Redesigning an antibody Fv against a DUF2218 protein

An arginine on one of the target's helices reaches between the antibody's two chains, meeting a glutamate and aromatic rings. The target is a DUF2218 domain-containing protein from Actinoalloteichus, possibly just one domain of it. Every structure and binding outcome here is computed rather than measured.

Target sequence: MTELISDHGGHESRAFVPTHRAARYAKQLTNHFGHRVDAEWHEPVGTVRFGEGGVAVLTAEEGGLRMVATAPGSEGLATVERVVGDHLLKFATQDELRVEWVRTP

Starting Fv: VH: EVQLQQSGPELVKPGASVKMSCKASGYTSDIDESHWVKQKPGQGLEWIGFIDIDDIIFKYNEKFKGKATLTSDKSSSTAYMELSSLTSKDSAVYYCARYEWGPNSRFYWGQGTTLTVSS VL: DVLMTQTPLSLPVSLGDQASISCRSSQSLVDSDGNTWLEWYLQKPGQSPKLLIYKASNRASGVPDRFSGSGSGTDFTLKISRVEAEDLGVYYCFQTLQAPFTFGGGTKLEIK

Backbone model:
Amino acid sequence: MTELISDHGGHESRAFVPTHRAARYAKQLTNHFGHRVDAEWHEPVGTVRFGEGGVAVLTAEEGGLRMVATAPGSEGLATVERVVGDHLLKFATQDELRVEWVRTP
Amino acid sequence: EVQLQQSGPELVKPGASVKMSCKASGYTSDIDESHWVKQKPGQGLEWIGFIDIDDIIFKYNEKFKGKATLTSDKSSSTAYMELSSLTSKDSAVYYCARYEWGPNSRFYWGQGTTLTVSS
Amino acid sequence: DVLMTQTPLSLPVSLGDQASISCRSSQSLVDSDGNTWLEWYLQKPGQSPKLLIYKASNRASGVPDRFSGSGSGTDFTLKISRVEAEDLGVYYCFQTLQAPFTFGGGTKLEIK
């Protein structure tokens, strides 16, 4: 289980995206967000902080990209899921990635 | 192609607030961000800030914190900027610039909204 | 904040001349992937800014090939090989590497 900053998290969602390019995508996506918000890349982990809107943690694992989103509320969490997933797909034009988020109880 | 239509000119008194709009049409939901830029008559361009279409990614130029408030309405493809506590220094043309992420990252500019603050 | 300095402030030309406009940033505009986040705009009187060049050297769609951008790091140049009447106006450089995003002070291209 990936630990997230609890100051944003009553609500959590996880996705695992199978790909052999997990490290490339995690780095590219983290650095891309870093042009806009506070983001840090420390291989194999990228952390993207949307201020009070939530946090996304991107971990390159063997076989795929693990993504963990947290936010203060259910609607905020849905927003983080959408923003992270949609931007990943913009980088992954060579792959047919599918992002399926599973909310953590 | 994306087309941006900004709200019409505003003539207001000092101390008032104004809310401008920037509506996108003729294009898909690929626009990711709405940026706002100030230009006083005969002067250069000054970036105010941006907000994304989901209202989760935003940044303000420090000079405009407390002056400008940016919001976005994804369902109507419309971005808004509210300017508060207006003074004559706020008289300017305000541009919206909508930004698309991706390989052809670029800004699409509105026609500008002229704000005149006069007693 | 990244300071953007343009020179000259005014550039008088004759039609058909070559024009060269300089922009300098207070820090490198190159990201970790080697992309340079510098754009050039033309603003004609009464109009909104129009994108000419992105990522320092790439012409935007529909921009004539007489426009070229060059430079890397902190020093950038916009060149117009043969100035036409439609090229007159104010040119701005613009950095989008990091917020607050900042414009240069502008260069007015005008007829001698």
């Amino acid at each position: 289980m990936t630990e997230l900053i609890s100051d944003h998290g009553g609500h959590e969602s996880r996705a695992f995206v199978p790909t052999h390019r997990a490290a490339r995508y995690a780095k590219q996506l983290t650095n891309h967000f870093g042009h806009r918000v506070d983001a840090e890349w420390h291989e194999p982990v990228g952390t993207v902080r949307f201020g009070e809107g939530g946090v996304a943690v991107l971990t390159a694992e063997e076989g795929g990209l693990r993504m963990v989103a947290t936010a203060p509320g259910s609607e905020g969490l849905a927003t983080v899921e959408r923003v992270v997933g949609d931007h990943l797909l913009k980088f992954a034009t060579q792959d047919e990635l599918r992002v399926e988020w599973v909310r953590t109880p | 192609e994306v087309q941006l239509q900004q709200s019409g000119p505003e003539l207001v008194k000092p101390g008032a607030s104004v809310k401008m709009s920037c509506k996108a049409s003729g294009y898909t939901s690929d626009i990711d961000e709405s940026h706002w830029v100030k230009q006083k008559p005969g002067q250069g361009l000054e970036w105010i800030g941006f907000i994304d279409i989901d209202d989760i990614i935003f940044k303000y130029n420090e000079k405009f914190k407390g002056k400008a408030t940016l919001t976005s309405d994804k369902s109507s493809s419309t971005a808004y900027m509210e300017l508060s506590s207006l003074t004559s220094k706020d008289s300017a043309v305000y541009y919206c610039a909508r930004y698309e992420w991706g390989p052809n990252s670029r800004f699409y500019w509105g026609q500008g909204t002229t704000l005149t603050v006069s007693s | 904040d990244v300071l953007m300095t343009q020179t000259p402030l005014s550039l008088p030309v004759s039609l058909g001349d070559q024009a060269s406009i300089s922009c300098r940033s207070s820090q490198s505009l190159v990201d970790s992937d080697g992309n340079t986040w510098l754009e050039w705009y033309l603003q004609k009187p009464g109009q909104s800014p129009k994108l000419l060049i992105y990522k320092a050297s790439n012409r935007a769609s529909g921009v004539p090939d007489r426009f070229s951008g060059s430079g890397s790091g902190t020093d950038f140049t916009l060149k117009i090989s043969r100035v036409e009447a439609e090229d007159l106006g104010v040119y701005y450089c613009f950095q989008t590497l990091q917020a607050p995003f900042t414009f240069g002070g502008g260069t007015k291209l005008e007829i001698k």

Numbering runs sequentially along each chain. The arginine is target R36, which pairs with heavy-chain E33 and lies against heavy-chain F50 and light-chain F101. Nearby, CDR-H2 covers a largely nonpolar patch that includes target F33, V37, F50 and V83. Heavy-chain W101 rests on target H32, F33 and H87, while CDR-L1 meets target N31 and H35.

Candidate 1. Heavy-chain F50N in CDR-H2 and light-chain S32K in CDR-L1 leave computed binding about level. The small asparagine only grazes target R36, where the ring lay against it, and the lysine gives up the serine's hydrogen bond to target N31. CDR-H1 also rearranges: heavy-chain D32 loses its salt bridge to target K90, while heavy-chain I31 settles against target D86, H87 and K90. Gains may be offsetting losses, and the starting design stays.

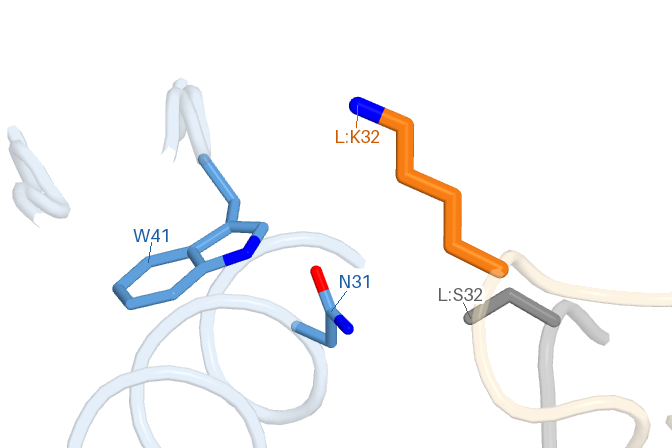
Light-chain S32K near target N31 and W41, with the old side chain in gray, the new one in orange and target residues in blue. The close-ups each come from a single predicted structure, whose polar contacts are dashed; the description keeps to bonds found in a majority of the models.

Candidate 2. Heavy-chain I56P, in CDR-H2, is far inferior by the score. The isoleucine fits against target F50, G53, T79 and V80, whereas the proline variant cannot be placed with confidence. Proline has less reach and constrains the backbone, so it probably disturbs both the packing and the loop. The isoleucine stays.

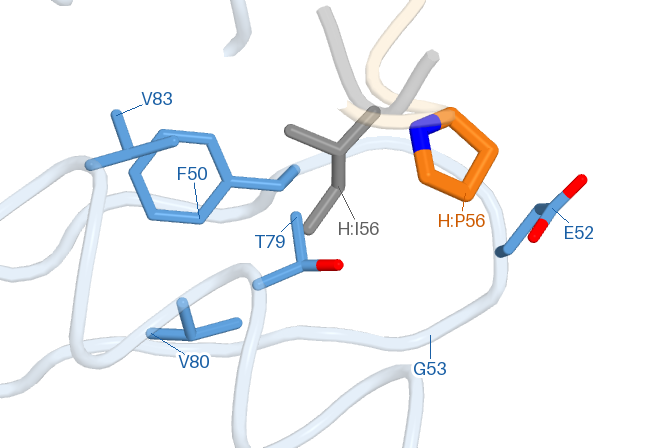
Heavy-chain I56P with target F50, E52, G53, T79, V80 and V83.

Candidate 3. With heavy-chain I31T in CDR-H1, computed binding goes up. The isoleucine has no steady contact, but the threonine sits against target D86, H87 and K90. Heavy-chain S29 gains a hydrogen bond to K90 as heavy-chain D32 loses its salt bridge there. Isoleucine reaches this same patch in candidate 1 without a net gain, so a smaller side chain with a hydroxyl may better suit these polar neighbors. The change is carried forward.

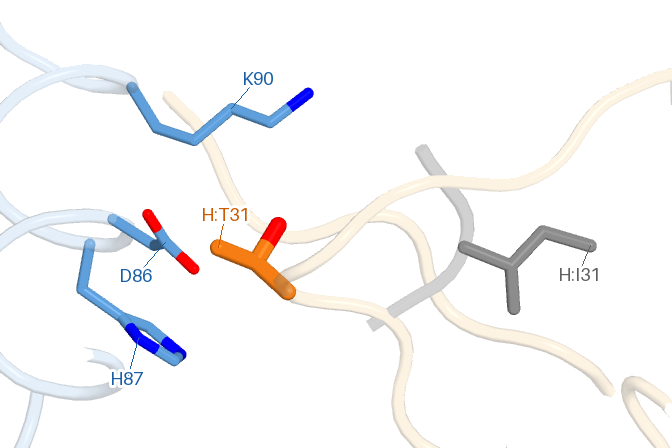
Heavy-chain I31T with target D86, H87 and K90, the old binder laid onto the new pose.

Candidate 4. The calculation favors heavy-chain I56L in CDR-H2 together with light-chain T96N in CDR-L3. Leucine keeps the isoleucine's current contacts with target F50, G53, T79 and V83 and also reaches V80. Asparagine forms a hydrogen bond to target R36, which the threonine only brushes, and light-chain D31 gains one to target H35. Fuller nonpolar packing and a new partner for the arginine are both plausible causes, and this pairing cannot separate them. Both changes enter the best design so far.

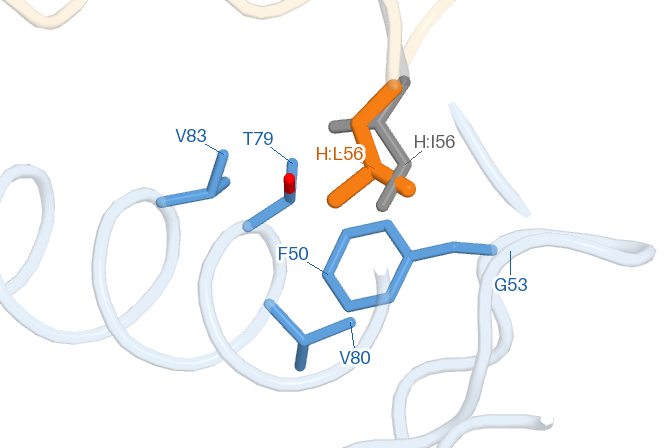
Heavy-chain I56L with target F50, G53, T79, V80 and V83.

Candidate 5. Heavy-chain T31Q and E33Q, both in CDR-H1, send computed binding sharply down, and no reliable complex emerges. The first puts a longer side chain where threonine fits against target D86, H87 and K90. The second removes the charge that pairs with target R36. Losing that salt bridge is an attractive explanation, but either change could be responsible, and neither is kept.

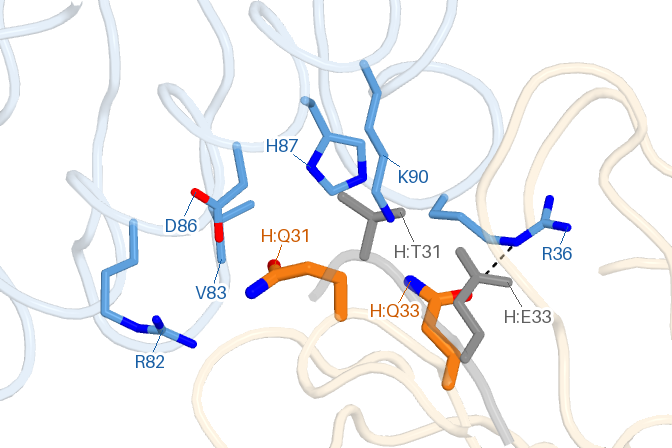
Heavy-chain T31Q and E33Q with target R36, R82, V83, D86, H87 and K90.

Candidate 6. Heavy-chain T31G is inferior by the score. Glycine makes only glancing contact with target H87 and K90 and none with D86, and a salt bridge between heavy-chain E100 and K90 disappears. The position seems to need some side chain to fill the space, and glycine may also loosen the loop. Threonine remains.

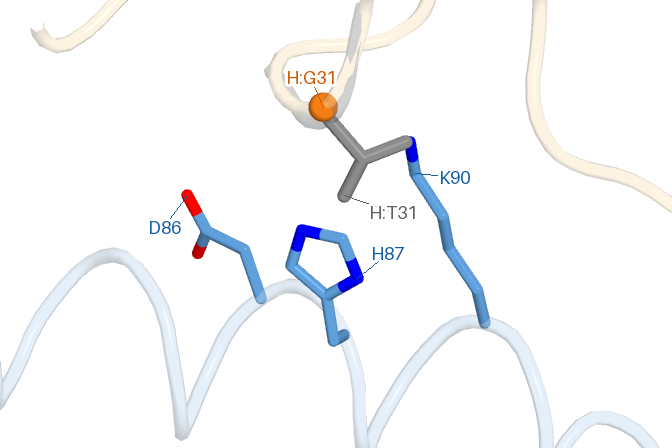
Heavy-chain T31G with target D86, H87 and K90.

Candidate 7. Light-chain D33Y, in CDR-L1, is disfavored by the calculation. Aspartate makes a hydrogen bond to target N31. Tyrosine instead lies across target K27, Q28 and N31 and hydrogen-bonds to the Q28 backbone. The contact is broader, so its extent does not explain the decline; perhaps this polar edge prefers a compact, charged group. The change is dropped.

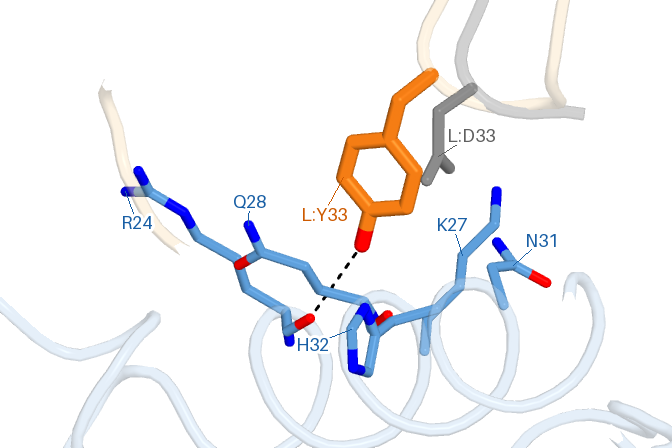
Light-chain D33Y with target R24, K27, Q28, N31 and H32.

Candidate 8. Computed binding goes down steeply with heavy-chain F50E. An acid beside target R36 looks reasonable, but the resulting complex is too uncertain to interpret. Phenylalanine offers the arginine a flat surface, while glutamate would add charge close to heavy-chain E33, which already pairs with it. That may be a poor exchange, and the ring stays.

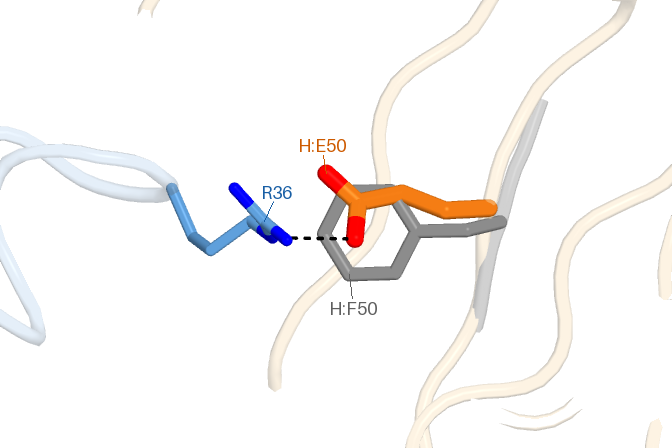
Heavy-chain F50E with target R36.

Candidate 9. Heavy-chain D52R, in CDR-H2, is strongly disfavored by the calculation. The aspartate has only a marginal contact with target V83, yet with arginine there is no dependable binding arrangement. The contacts do not account for this. The aspartate may support the loop's shape, or a long cation may fit badly so near target R36. It is not adopted.

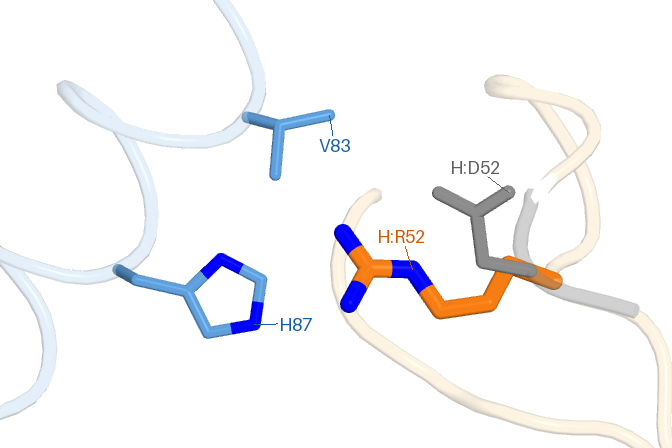
Heavy-chain D52R with target V83 and H87.

Candidate 10. Heavy-chain F50Q is far inferior by the score. The ring against target R36 is lost, and again no trustworthy complex forms. Since glutamine is neutral, charge alone is unlikely to explain the glutamate result. Nor is a ring always essential, because asparagine is tolerated in candidate 1, although in an earlier background and with a second change. The longer polar side chains may simply fit poorly. Phenylalanine is retained.

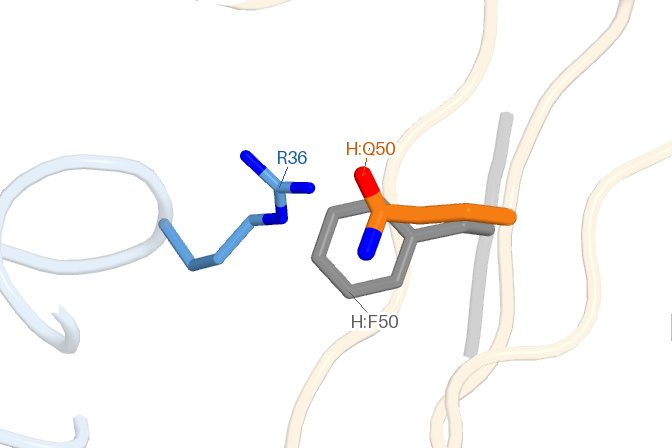
Heavy-chain F50Q with target R36.

Candidate 11. For heavy-chain Y99E in CDR-H3, computed binding goes down. Glutamate makes a salt bridge to target R36, which the tyrosine scarcely touches, but light-chain N96 loses its hydrogen bond to that arginine. Heavy-chain W101 also leaves target F33 while gaining a hydrogen bond to target H32. The new ion pair apparently fails to repay the disruption around it, so the tyrosine stays.

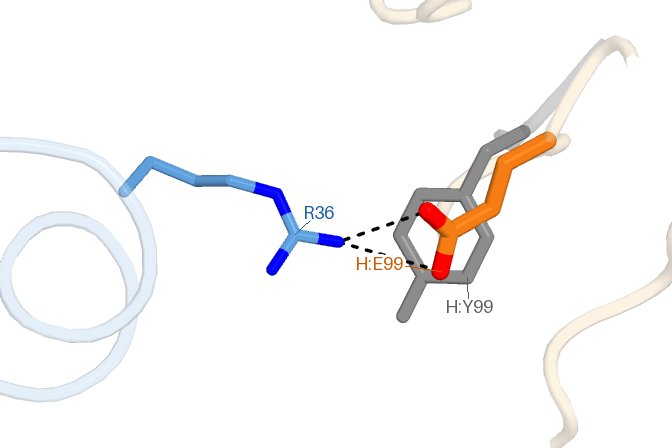
Heavy-chain Y99E with target R36.

Candidate 12. The calculation heavily disfavors heavy-chain L56P. Leucine spans target F50, G53, T79, V80 and V83, and with proline the placement of the antibody becomes uncertain. This echoes candidate 2 and suggests that the position needs an extended nonpolar side chain, an unconstrained backbone, or both. Leucine is kept.

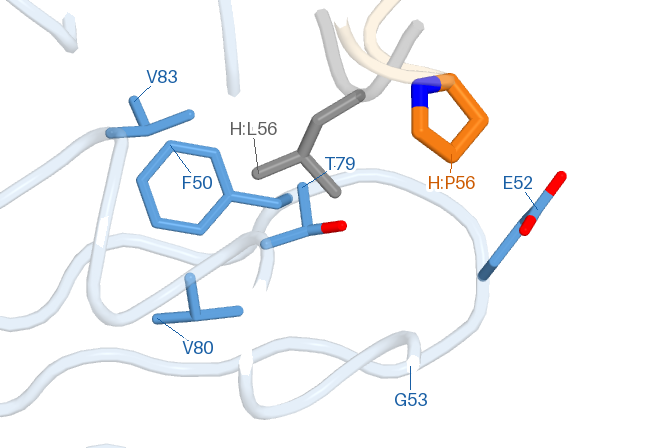
Heavy-chain L56P with target F50, E52, G53, T79, V80 and V83.

Candidate 13. Heavy-chain D54E in CDR-H2, combined with light-chain S32A, is roughly equivalent by the score. Glutamate preserves the salt bridge to target R82 and the contact with V83, and it remains near the like charge of target D86. Alanine cannot make the serine's hydrogen bond to target N31. As in candidate 1, that bond appears dispensable, though both tests involve a second change. The best design so far stands.

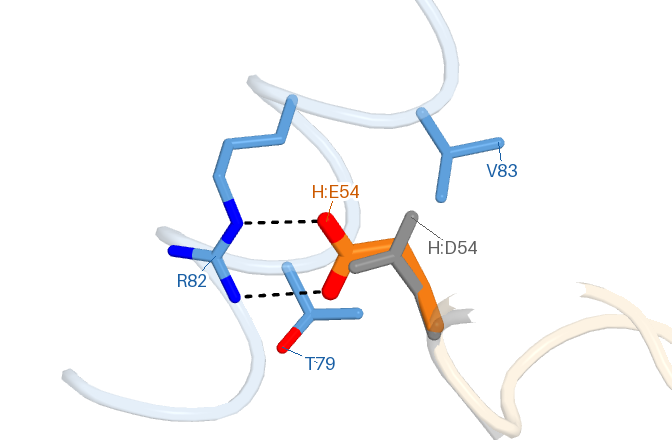
Heavy-chain D54E with target T79, R82 and V83.

Candidate 14. Heavy-chain H35F in CDR-H1 and D52A in CDR-H2 bring computed binding a long way down. Phenylalanine presses against target R36, which the histidine hardly reaches, and alanine loses the aspartate's faint contact with target V83. Heavy-chain W101 leaves target F33 and gains a backbone hydrogen bond to K90. Crowding near the arginine is possible, as is a structural role for D52, which would fit candidate 9. The effects cannot be separated, and both changes are discarded.

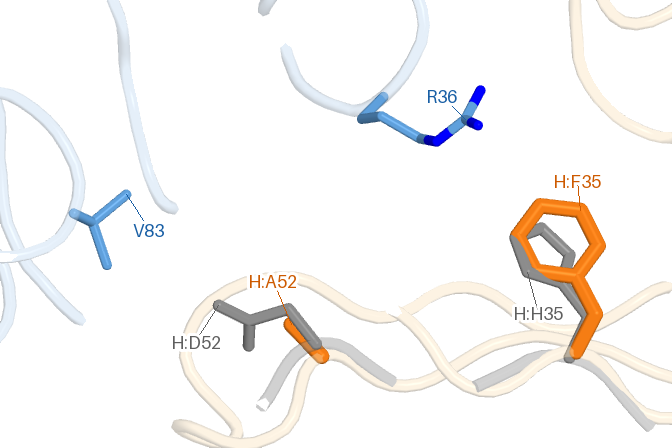
Heavy-chain H35F and D52A with target R36 and V83.

Candidate 15. Heavy-chain I57M, in CDR-H2, is superior by the score. Isoleucine contacts target F33, R36 and F50; methionine keeps both phenylalanines and trades R36 for V37. Heavy-chain Y99 now lies against the arginine. A flexible, unbranched side chain probably follows this nonpolar surface more closely, and the change is kept.

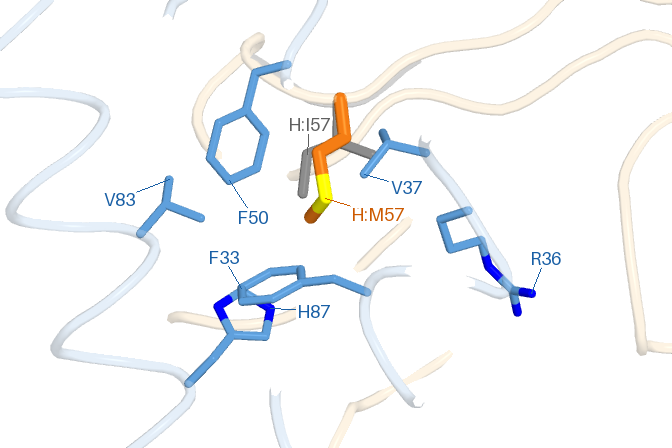
Heavy-chain I57M with target F33, R36, V37, F50, V83 and H87.

Candidate 15 is the best design overall, carrying heavy-chain I31T, I56L and I57M and light-chain T96N. Its interface is confidently predicted, and its computed binding is far above that of the starting design.

Final Fv: VH: EVQLQQSGPELVKPGASVKMSCKASGYTSDTDESHWVKQKPGQGLEWIGFIDIDDLMFKYNEKFKGKATLTSDKSSSTAYMELSSLTSKDSAVYYCARYEWGPNSRFYWGQGTTLTVSS VL: DVLMTQTPLSLPVSLGDQASISCRSSQSLVDSDGNTWLEWYLQKPGQSPKLLIYKASNRASGVPDRFSGSGSGTDFTLKISRVEAEDLGVYYCFQNLQAPFTFGGGTKLEIK

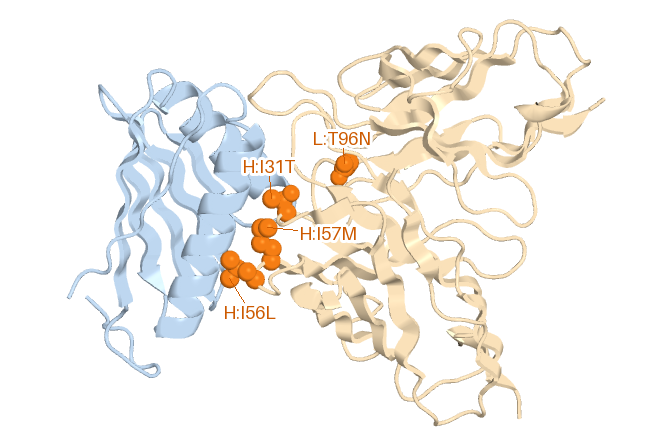
The final complex, with the target in pale blue, the binder in pale orange and side chains that differ from the start as orange spheres.

The predictions favor extended nonpolar side chains at heavy-chain 56 and 57, leucine and methionine here, over target F33, V37, F50, V80 and V83. They favor a small polar residue, threonine, at heavy-chain 31 beside target D86 and H87. Target R36 is best served by a mixed enclosure: an acid at heavy-chain 33, a hydrogen-bond acceptor at light-chain 96, and rings at heavy-chain 50 and 99 and light-chain 101. Around this core, the favored design places heavy-chain W101 on target F33 and its neighbors, acids at heavy-chain 54 and 100 opposite target R82 and K90, and light-chain D31, D33 and W37 along target N31 and H35, although several of these are never varied.

The calculations argue against proline at heavy-chain 56, glycine at 31, glutamate or glutamine at 50, glutamate at 99 and arginine at 52, and against tyrosine at light-chain 33. An added salt bridge or a broader contact does not by itself raise predicted binding to this target, particularly when it displaces interactions already in place.